# Tuning a minibinder against GreA

The target is GreA from Armatimonadota, a bacterial transcription elongation factor.

Target sequence: MRNQTILTESSLRQLREELEYLKTSKRRELAEALRTARAYGDLSENFEYHAARRDQAIVNGRIAQIEAMIEHATIVSDEPAGDPDAIGLGSRVRVRIIDDNEEWEFTLVDPVQADPIMDLISIQSPMASALLDKTVGDVVDVAAPGGVIRYEILGIQR

The site combines strands carrying I97, W104, F106 and Y151, loops carrying P116, I117 and P145, and a helical stretch with P126 and M127.

Starting binder, 80 residues: MSLTDRIVDLLAKLSASEANYKYYAKKLKKYLEKFKESGKSKEEIEKLKNKIKDILEWYKKQPYKSENVIELIEEVLEEI

Folding the sequences together gives this model.
Amino acid sequence: MRNQTILTESSLRQLREELEYLKTSKRRELAEALRTARAYGDLSENFEYHAARRDQAIVNGRIAQIEAMIEHATIVSDEPAGDPDAIGLGSRVRVRIIDDNEEWEFTLVDPVQADPIMDLISIQSPMASALLDKTVGDVVDVAAPGGVIRYEILGIQR
Amino acid sequence: MSLTDRIVDLLAKLSASEANYKYYAKKLKKYLEKFKESGKSKEEIEKLKNKIKDILEWYKKQPYKSENVIELIEEVLEEI
Repeated sequence: MRNQTILTESSLRQLREELEYLKTSKRRELAEALRTARAYGDLSENFEYHAARRDQAIVNGRIAQIEAMIEHATIVSDEPAGDPDAIGLGSRVRVRIIDDNEEWEFTLVDPVQADPIMDLISIQSPMASALLDKTVGDVVDVAAPGGVIRYEILGIQR
Repeated sequence: MSLTDRIVDLLAKLSASEANYKYYAKKLKKYLEKFKESGKSKEEIEKLKNKIKDILEWYKKQPYKSENVIELIEEVLEEI
């Protein structure tokens, strides 16, 4: 049951830039804020000190998260590959949810670029994982709590 | 289909697909408002909470998890 993160080369570069920023500029900024808060006393009831401690913990957690993602990632090219008529990373897909008779459109991206609000869906999501390598006209079943959700593939574009 | 079933159905679909997030979130909000106005019993509310918790636990086990989806489910649990 090991989770493996799929990262494009550009997403890996983005994560490495964030990691560098967090490890250097941001970590130093927070360490200085903590030193300054200590120097002026009242540490046990100093809201600025406690806020800086929380921010430091958040930054350290994010650093650990990014390092883990990079360590366990499978790196793929930004360039589309494989059959252009089959669903893959970068595909813009149009589906119909059969039981609701509703149509949705979204773009499949790596997990780093995912943003459901912008219809950018992680290729590792339950639906997207089931859609991989499928073609127009296929019906795909996705098991979810409470039942099976059925999707019909209506269109695939790059 | 009951209001409870509609809420569970929306959350399950959103969790499975993450697609069309804005539409599902808006529809969910409308159903939650109706649910709160409906005067459901404590037992009915707890039954709904348990079904939503099952969806959340299922979702947390997936290889990828959107923070937007987790936060939405947790907000629903707090609101009901």

Structures and outcomes alike are computed, with binding judged from modelled interfaces rather than measured. All changes are in the binder, and their contact partners belong to GreA.

## Y21F + K47E

The binder with Y21F + K47E is predicted to match the starting design. Without its hydroxyl, ring 21 in helix 2 still rests on target P116 and I117. Position 47 makes no steady contact with either charge. Neither change is kept.

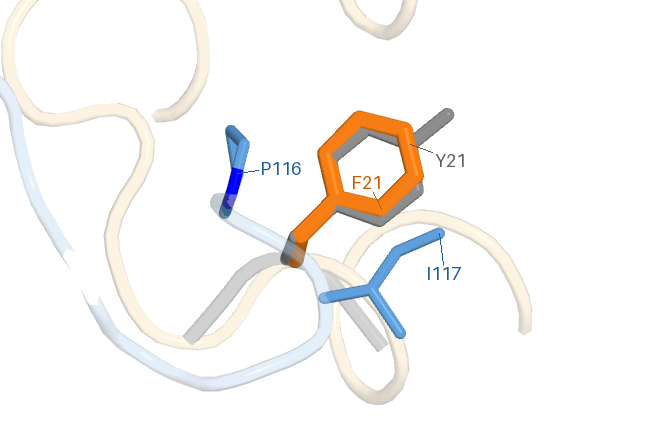
Y21F beside target P116 and I117, with the old side chain gray, the new one orange and target residues blue. The close-ups each come from a single predicted structure, whose polar contacts are dashed; some don't hold up in repeat predictions, and the text doesn't count them.

## A19F + N20A + Y21F

In a word, the prediction for A19F + N20A + Y21F is better. Loop residue A19 touches only target F106, whereas F19 also reaches V95, I97, W104, I121, M127 and Y151. A20 stays against W104 and gains a backbone hydrogen bond to D119, while F21 keeps its partners. Filling a hydrophobic pocket probably helps, though F19 isn't tested alone. This becomes the working design.

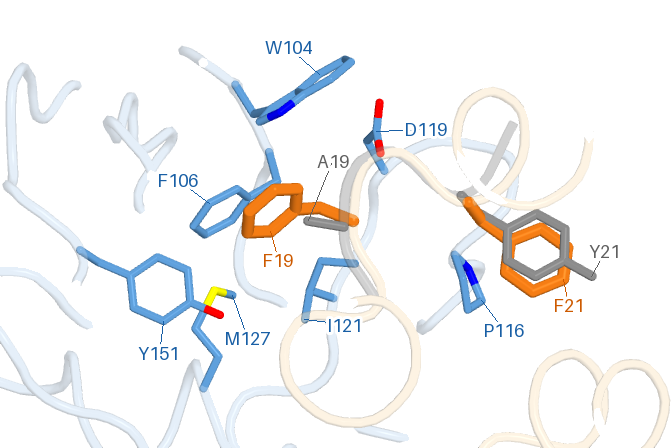
A19F and Y21F with target W104, F106, P116 and M127.

## E18H + I55T

Relative to the working design, E18H + I55T greatly weakens the predicted association, and no reliable pose emerges. Loop residue E18 only grazes the target, while I55 in helix 3 leans on target P145. Polar threonine may suit that proline poorly, but either change could be responsible.

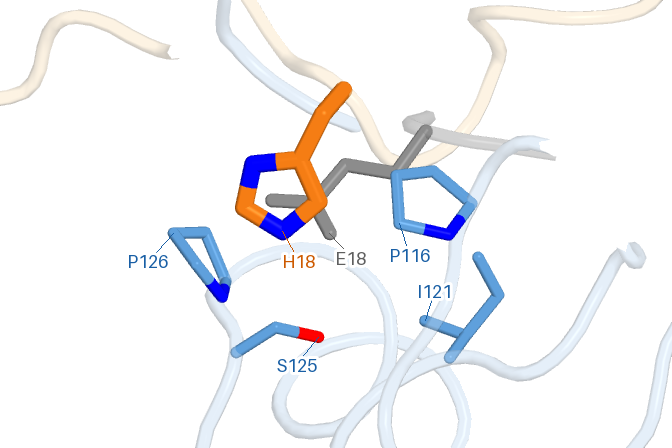
E18H near target P116, I121, S125 and P126.

## F21S + P63F + Y64K

Following F21S + P63F + Y64K, the binder is expected to hold far less tightly, with no dependable placement. It loses the ring on target P116 and I117, plus the loop tyrosine covering P111, A114, S122, Q124 and S125. Replacing P63, which hardly contacts GreA, may also loosen that loop.

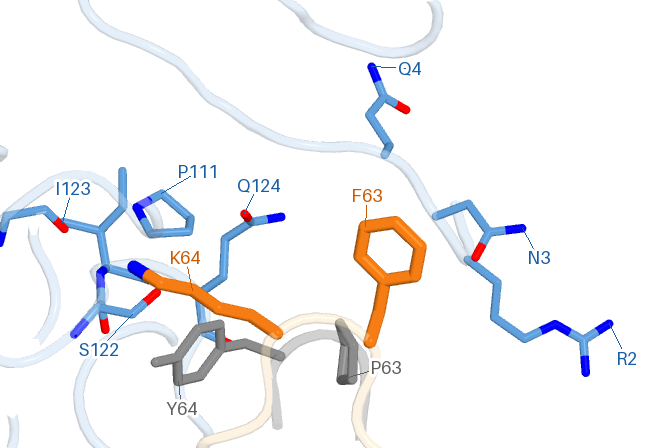
Y64K and P63F laid onto the earlier pose, near target P111, S122 and Q124.

## K22R + I55L

Given K22R + I55L, the binder is predicted to bind much worse. Yet R22 still meets target I117 and L55 still meets P145, like their predecessors. The contacts don't explain this one.

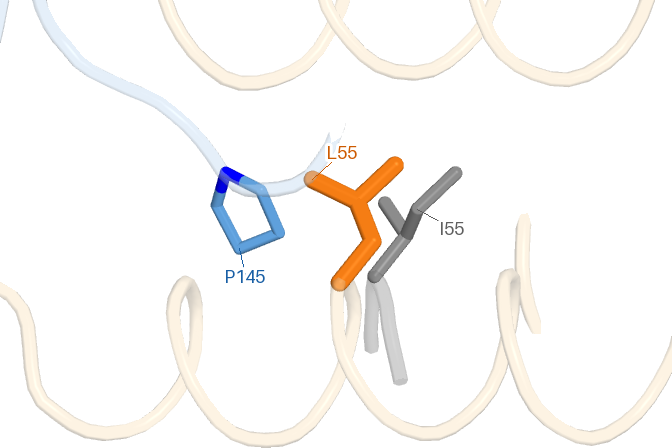
I55L beside target P145.

## A16W + K22M

The binder with A16W + K22M is predicted to underperform the working design badly, with its pose uncertain. A16, in helix 1, forms a backbone-to-backbone hydrogen bond with target M127, and such a close approach may leave no room for tryptophan. Methionine also removes the charge beside target I117.

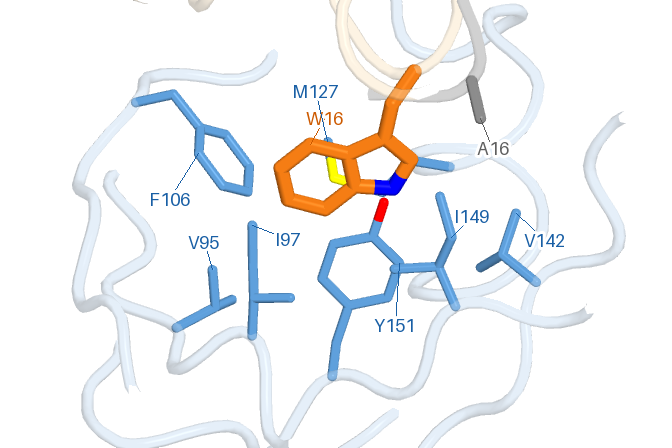
A16W laid onto the earlier pose, among target I97, M127, V142 and Y151.

## S17A + F21L + K22Y

I'd sum up the prediction for S17A + F21L + K22Y as much worse, with no convincing pose. Alanine cannot make S17's side-chain hydrogen bond to target Y151, and the other changes reshape the surface facing P116 and I117. Their effects can't be separated.

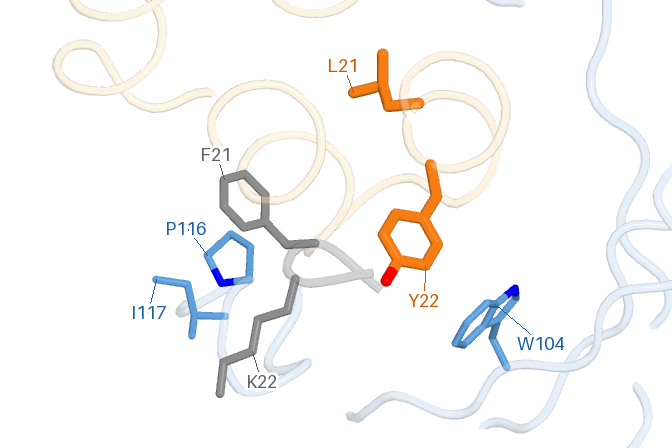
K22Y and F21L laid onto the earlier pose, near target W104, P116 and I117.

## D9S + V69I

Compared with the working design, D9S + V69I strengthens the modelled association. D9, in helix 1, sits near target D100, so neutral serine plausibly relieves repulsion without making a steady contact itself. Position 69 in helix 4 has no steady contact before or after, though it could act indirectly. Elsewhere, binder K13 gains packing on I97, Y59 gains it on P126, and Y24 hydrogen-bonds to W104. Both changes join the working design.

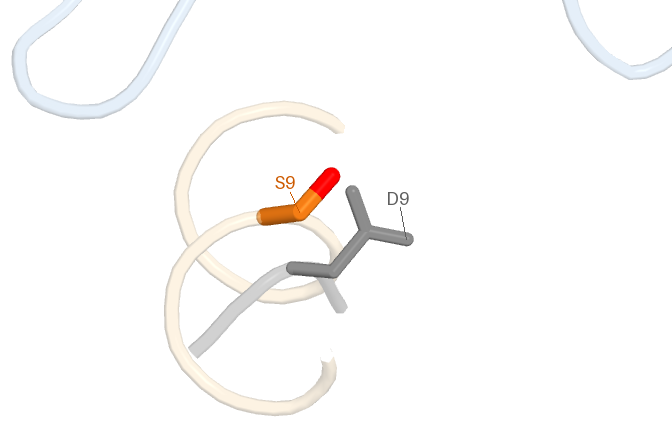
D9S, with no target residue close enough to draw.

## A20L + F21R + K27E

After A20L + F21R + K27E, predicted binding is far weaker and the pose unresolved. Leucine may crowd A20's spot by target W104 and D119, and arginine replaces the ring on P116. K27 only brushes target E102, but glutamate there could repel it.

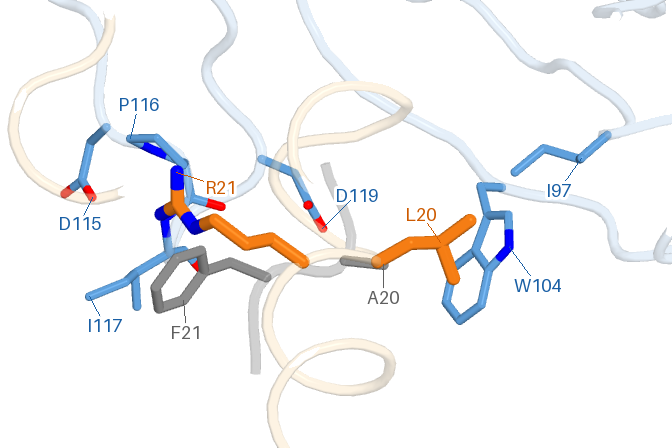
A20L and F21R laid onto the earlier pose, near target W104, P116 and D119.

## A16K + K27R + Q62N

If given A16K + K27R + Q62N, the binder will likely bind far worse, as the model finds no trustworthy pose. Lysine brings length and charge to the close approach at target M127. Asparagine shortens the loop side chain resting on P126, while R27 preserves the charge near E102. I suspect position 16, without proof.

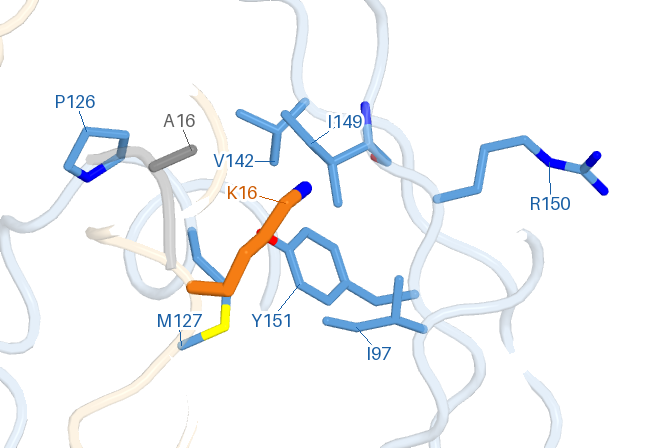
A16K laid onto the earlier pose, near target M127, V142 and Y151.

## A16V + A25V

The A16V + A25V mutant is predicted to fall far short of the working design. V16 keeps the M127 backbone bond and adds packing on target P126, V142 and A144. However, binder S17 loses Y151 and F19 loses V95, suggesting that the extra bulk displaces neighbours. Position 25 has no steady target contact either way.

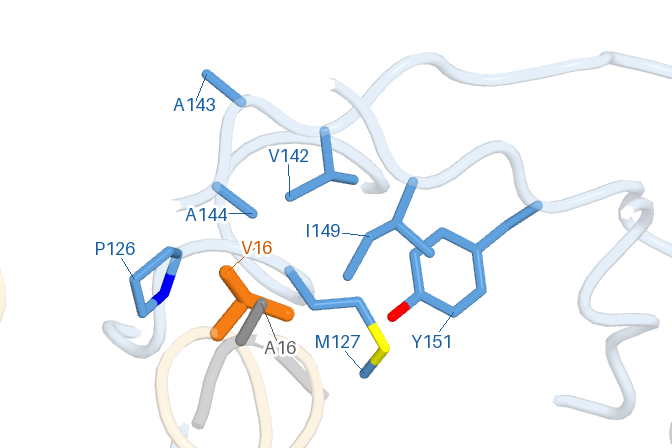
A16V among target P126, M127, V142 and A144.

## F19A + D54P

The computed verdict on F19A + D54P is much worse, with no reliable pose. Alanine removes the ring from the pocket around target W104, F106 and M127. Proline replaces a residue touching P145 and may kink helix 3, so the loss can't be pinned on position 19 alone.

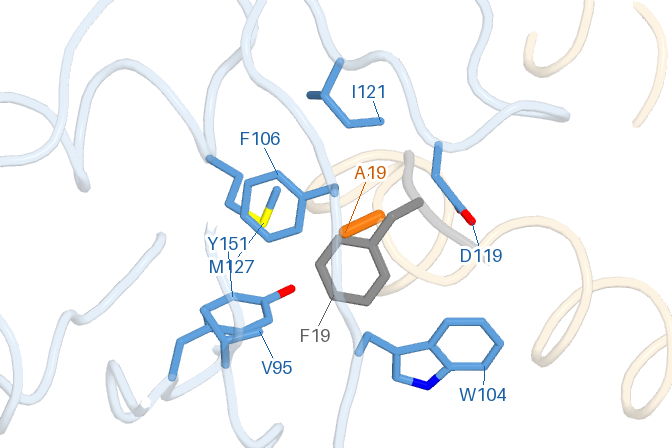
F19A amid target V95, W104, F106 and M127.

## A16V + K22P

Against the working design, A16V + K22P weakens the predicted association. V16 makes the same added contacts as before, and binder S17 again loses packing on target Y151. P22 gives up I117 and merely skims P116. Both valine mutants lose ground, consistent with crowding at 16, though neither isolates it.

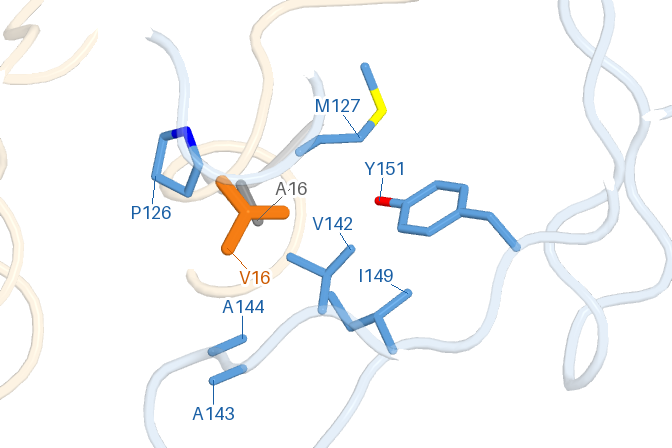
A16V near target P126, M127 and Y151.

## S15V + E18Q

Following S15V + E18Q, the binder is expected to bind less tightly. S15 barely reaches target P126, whereas V15 packs against P145. Q18 largely loses E18's contact with P116. The hydrogen bonds from binder A16 to M127 and S17 to Y151 both disappear, perhaps because valine shifts the end of helix 1.

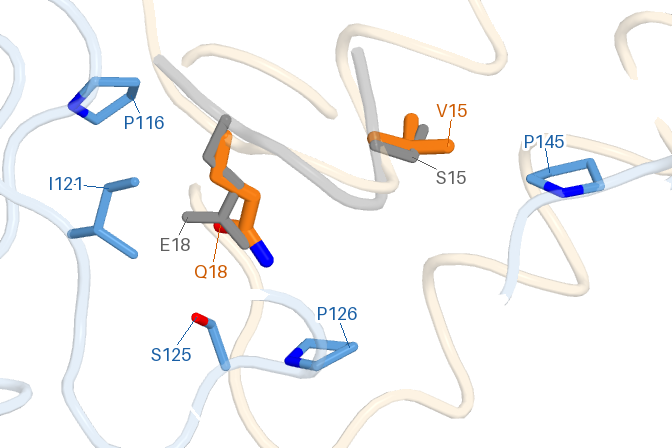
E18Q and S15V with target P116, P126 and P145.

## E18Q + N68L

Given E18Q + N68L, the binder is predicted to bind about the same. Q18 again only grazes GreA. L68, in helix 4, settles on target P116 and I117, which asparagine hardly reached, but binder K22 loses I117 and Y59 loses P126. E18Q seems tolerable here, pointing to S15V in the previous mutant, unless L68 compensates. Neither change is kept.

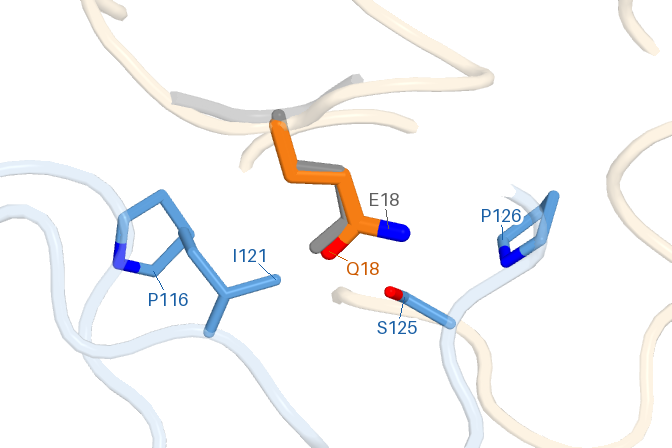
E18Q near target P116, I121, S125 and P126.

## F19Y + A20E + Y24E

The binder with F19Y + A20E + Y24E is predicted to trail the working design widely, with no credible pose. Y19 would put a hydroxyl into the hydrophobic pocket, E20 would place acid near target D119, and E24 removes the tyrosine that hydrogen-bonds to W104. Any of these could hurt.

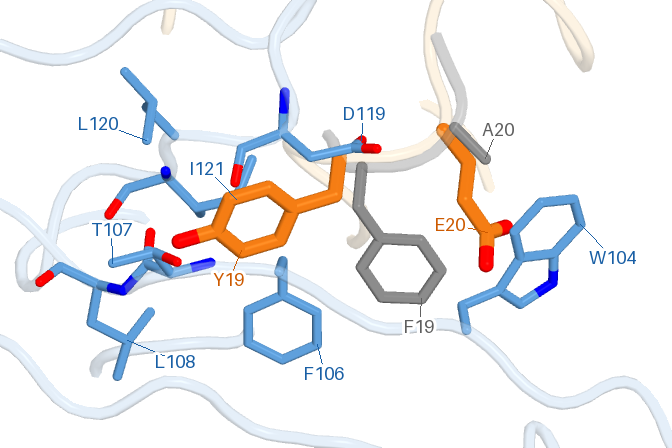
F19Y and A20E laid onto the earlier pose, near target W104, F106 and D119.

## The resulting design

The best design carries D9S + A19F + N20A + Y21F + V69I. It is predicted to outbind the start, with a confidently modelled interface.

Final sequence: MSLTDRIVSLLAKLSASEFAFKYYAKKLKKYLEKFKESGKSKEEIEKLKNKIKDILEWYKKQPYKSENIIELIEEVLEEI

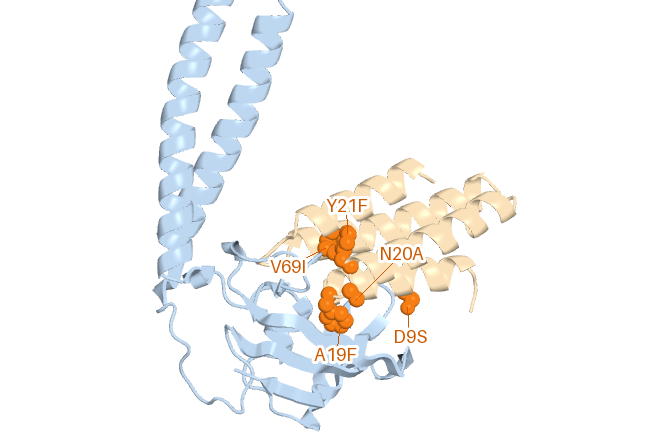
The final complex, with GreA pale blue, the binder pale orange and changed side chains as orange spheres.

## What GreA wants from a binder

The predictions favor phenylalanine at binder position 19, filling the pocket around target W104, F106 and M127. Around it they favor small residues: A16 bonding to the M127 backbone, S17 to Y151, and A20 to D119. Near target D100, they favor a neutral position 9 alongside the K13 salt bridge.

The favored designs also keep aromatic rings on target prolines: F21 on P116, W58 on P126 and P145, and Y64 on P111. Binder Y23 and Y24 engage W104, K22 meets I117, and I55 meets P145.

Avoid bulk at 15, 16 and 20, acids facing target acids, prolines within helices, and polar replacements for interface rings. These lessons come from combined changes, so treat each as an inference.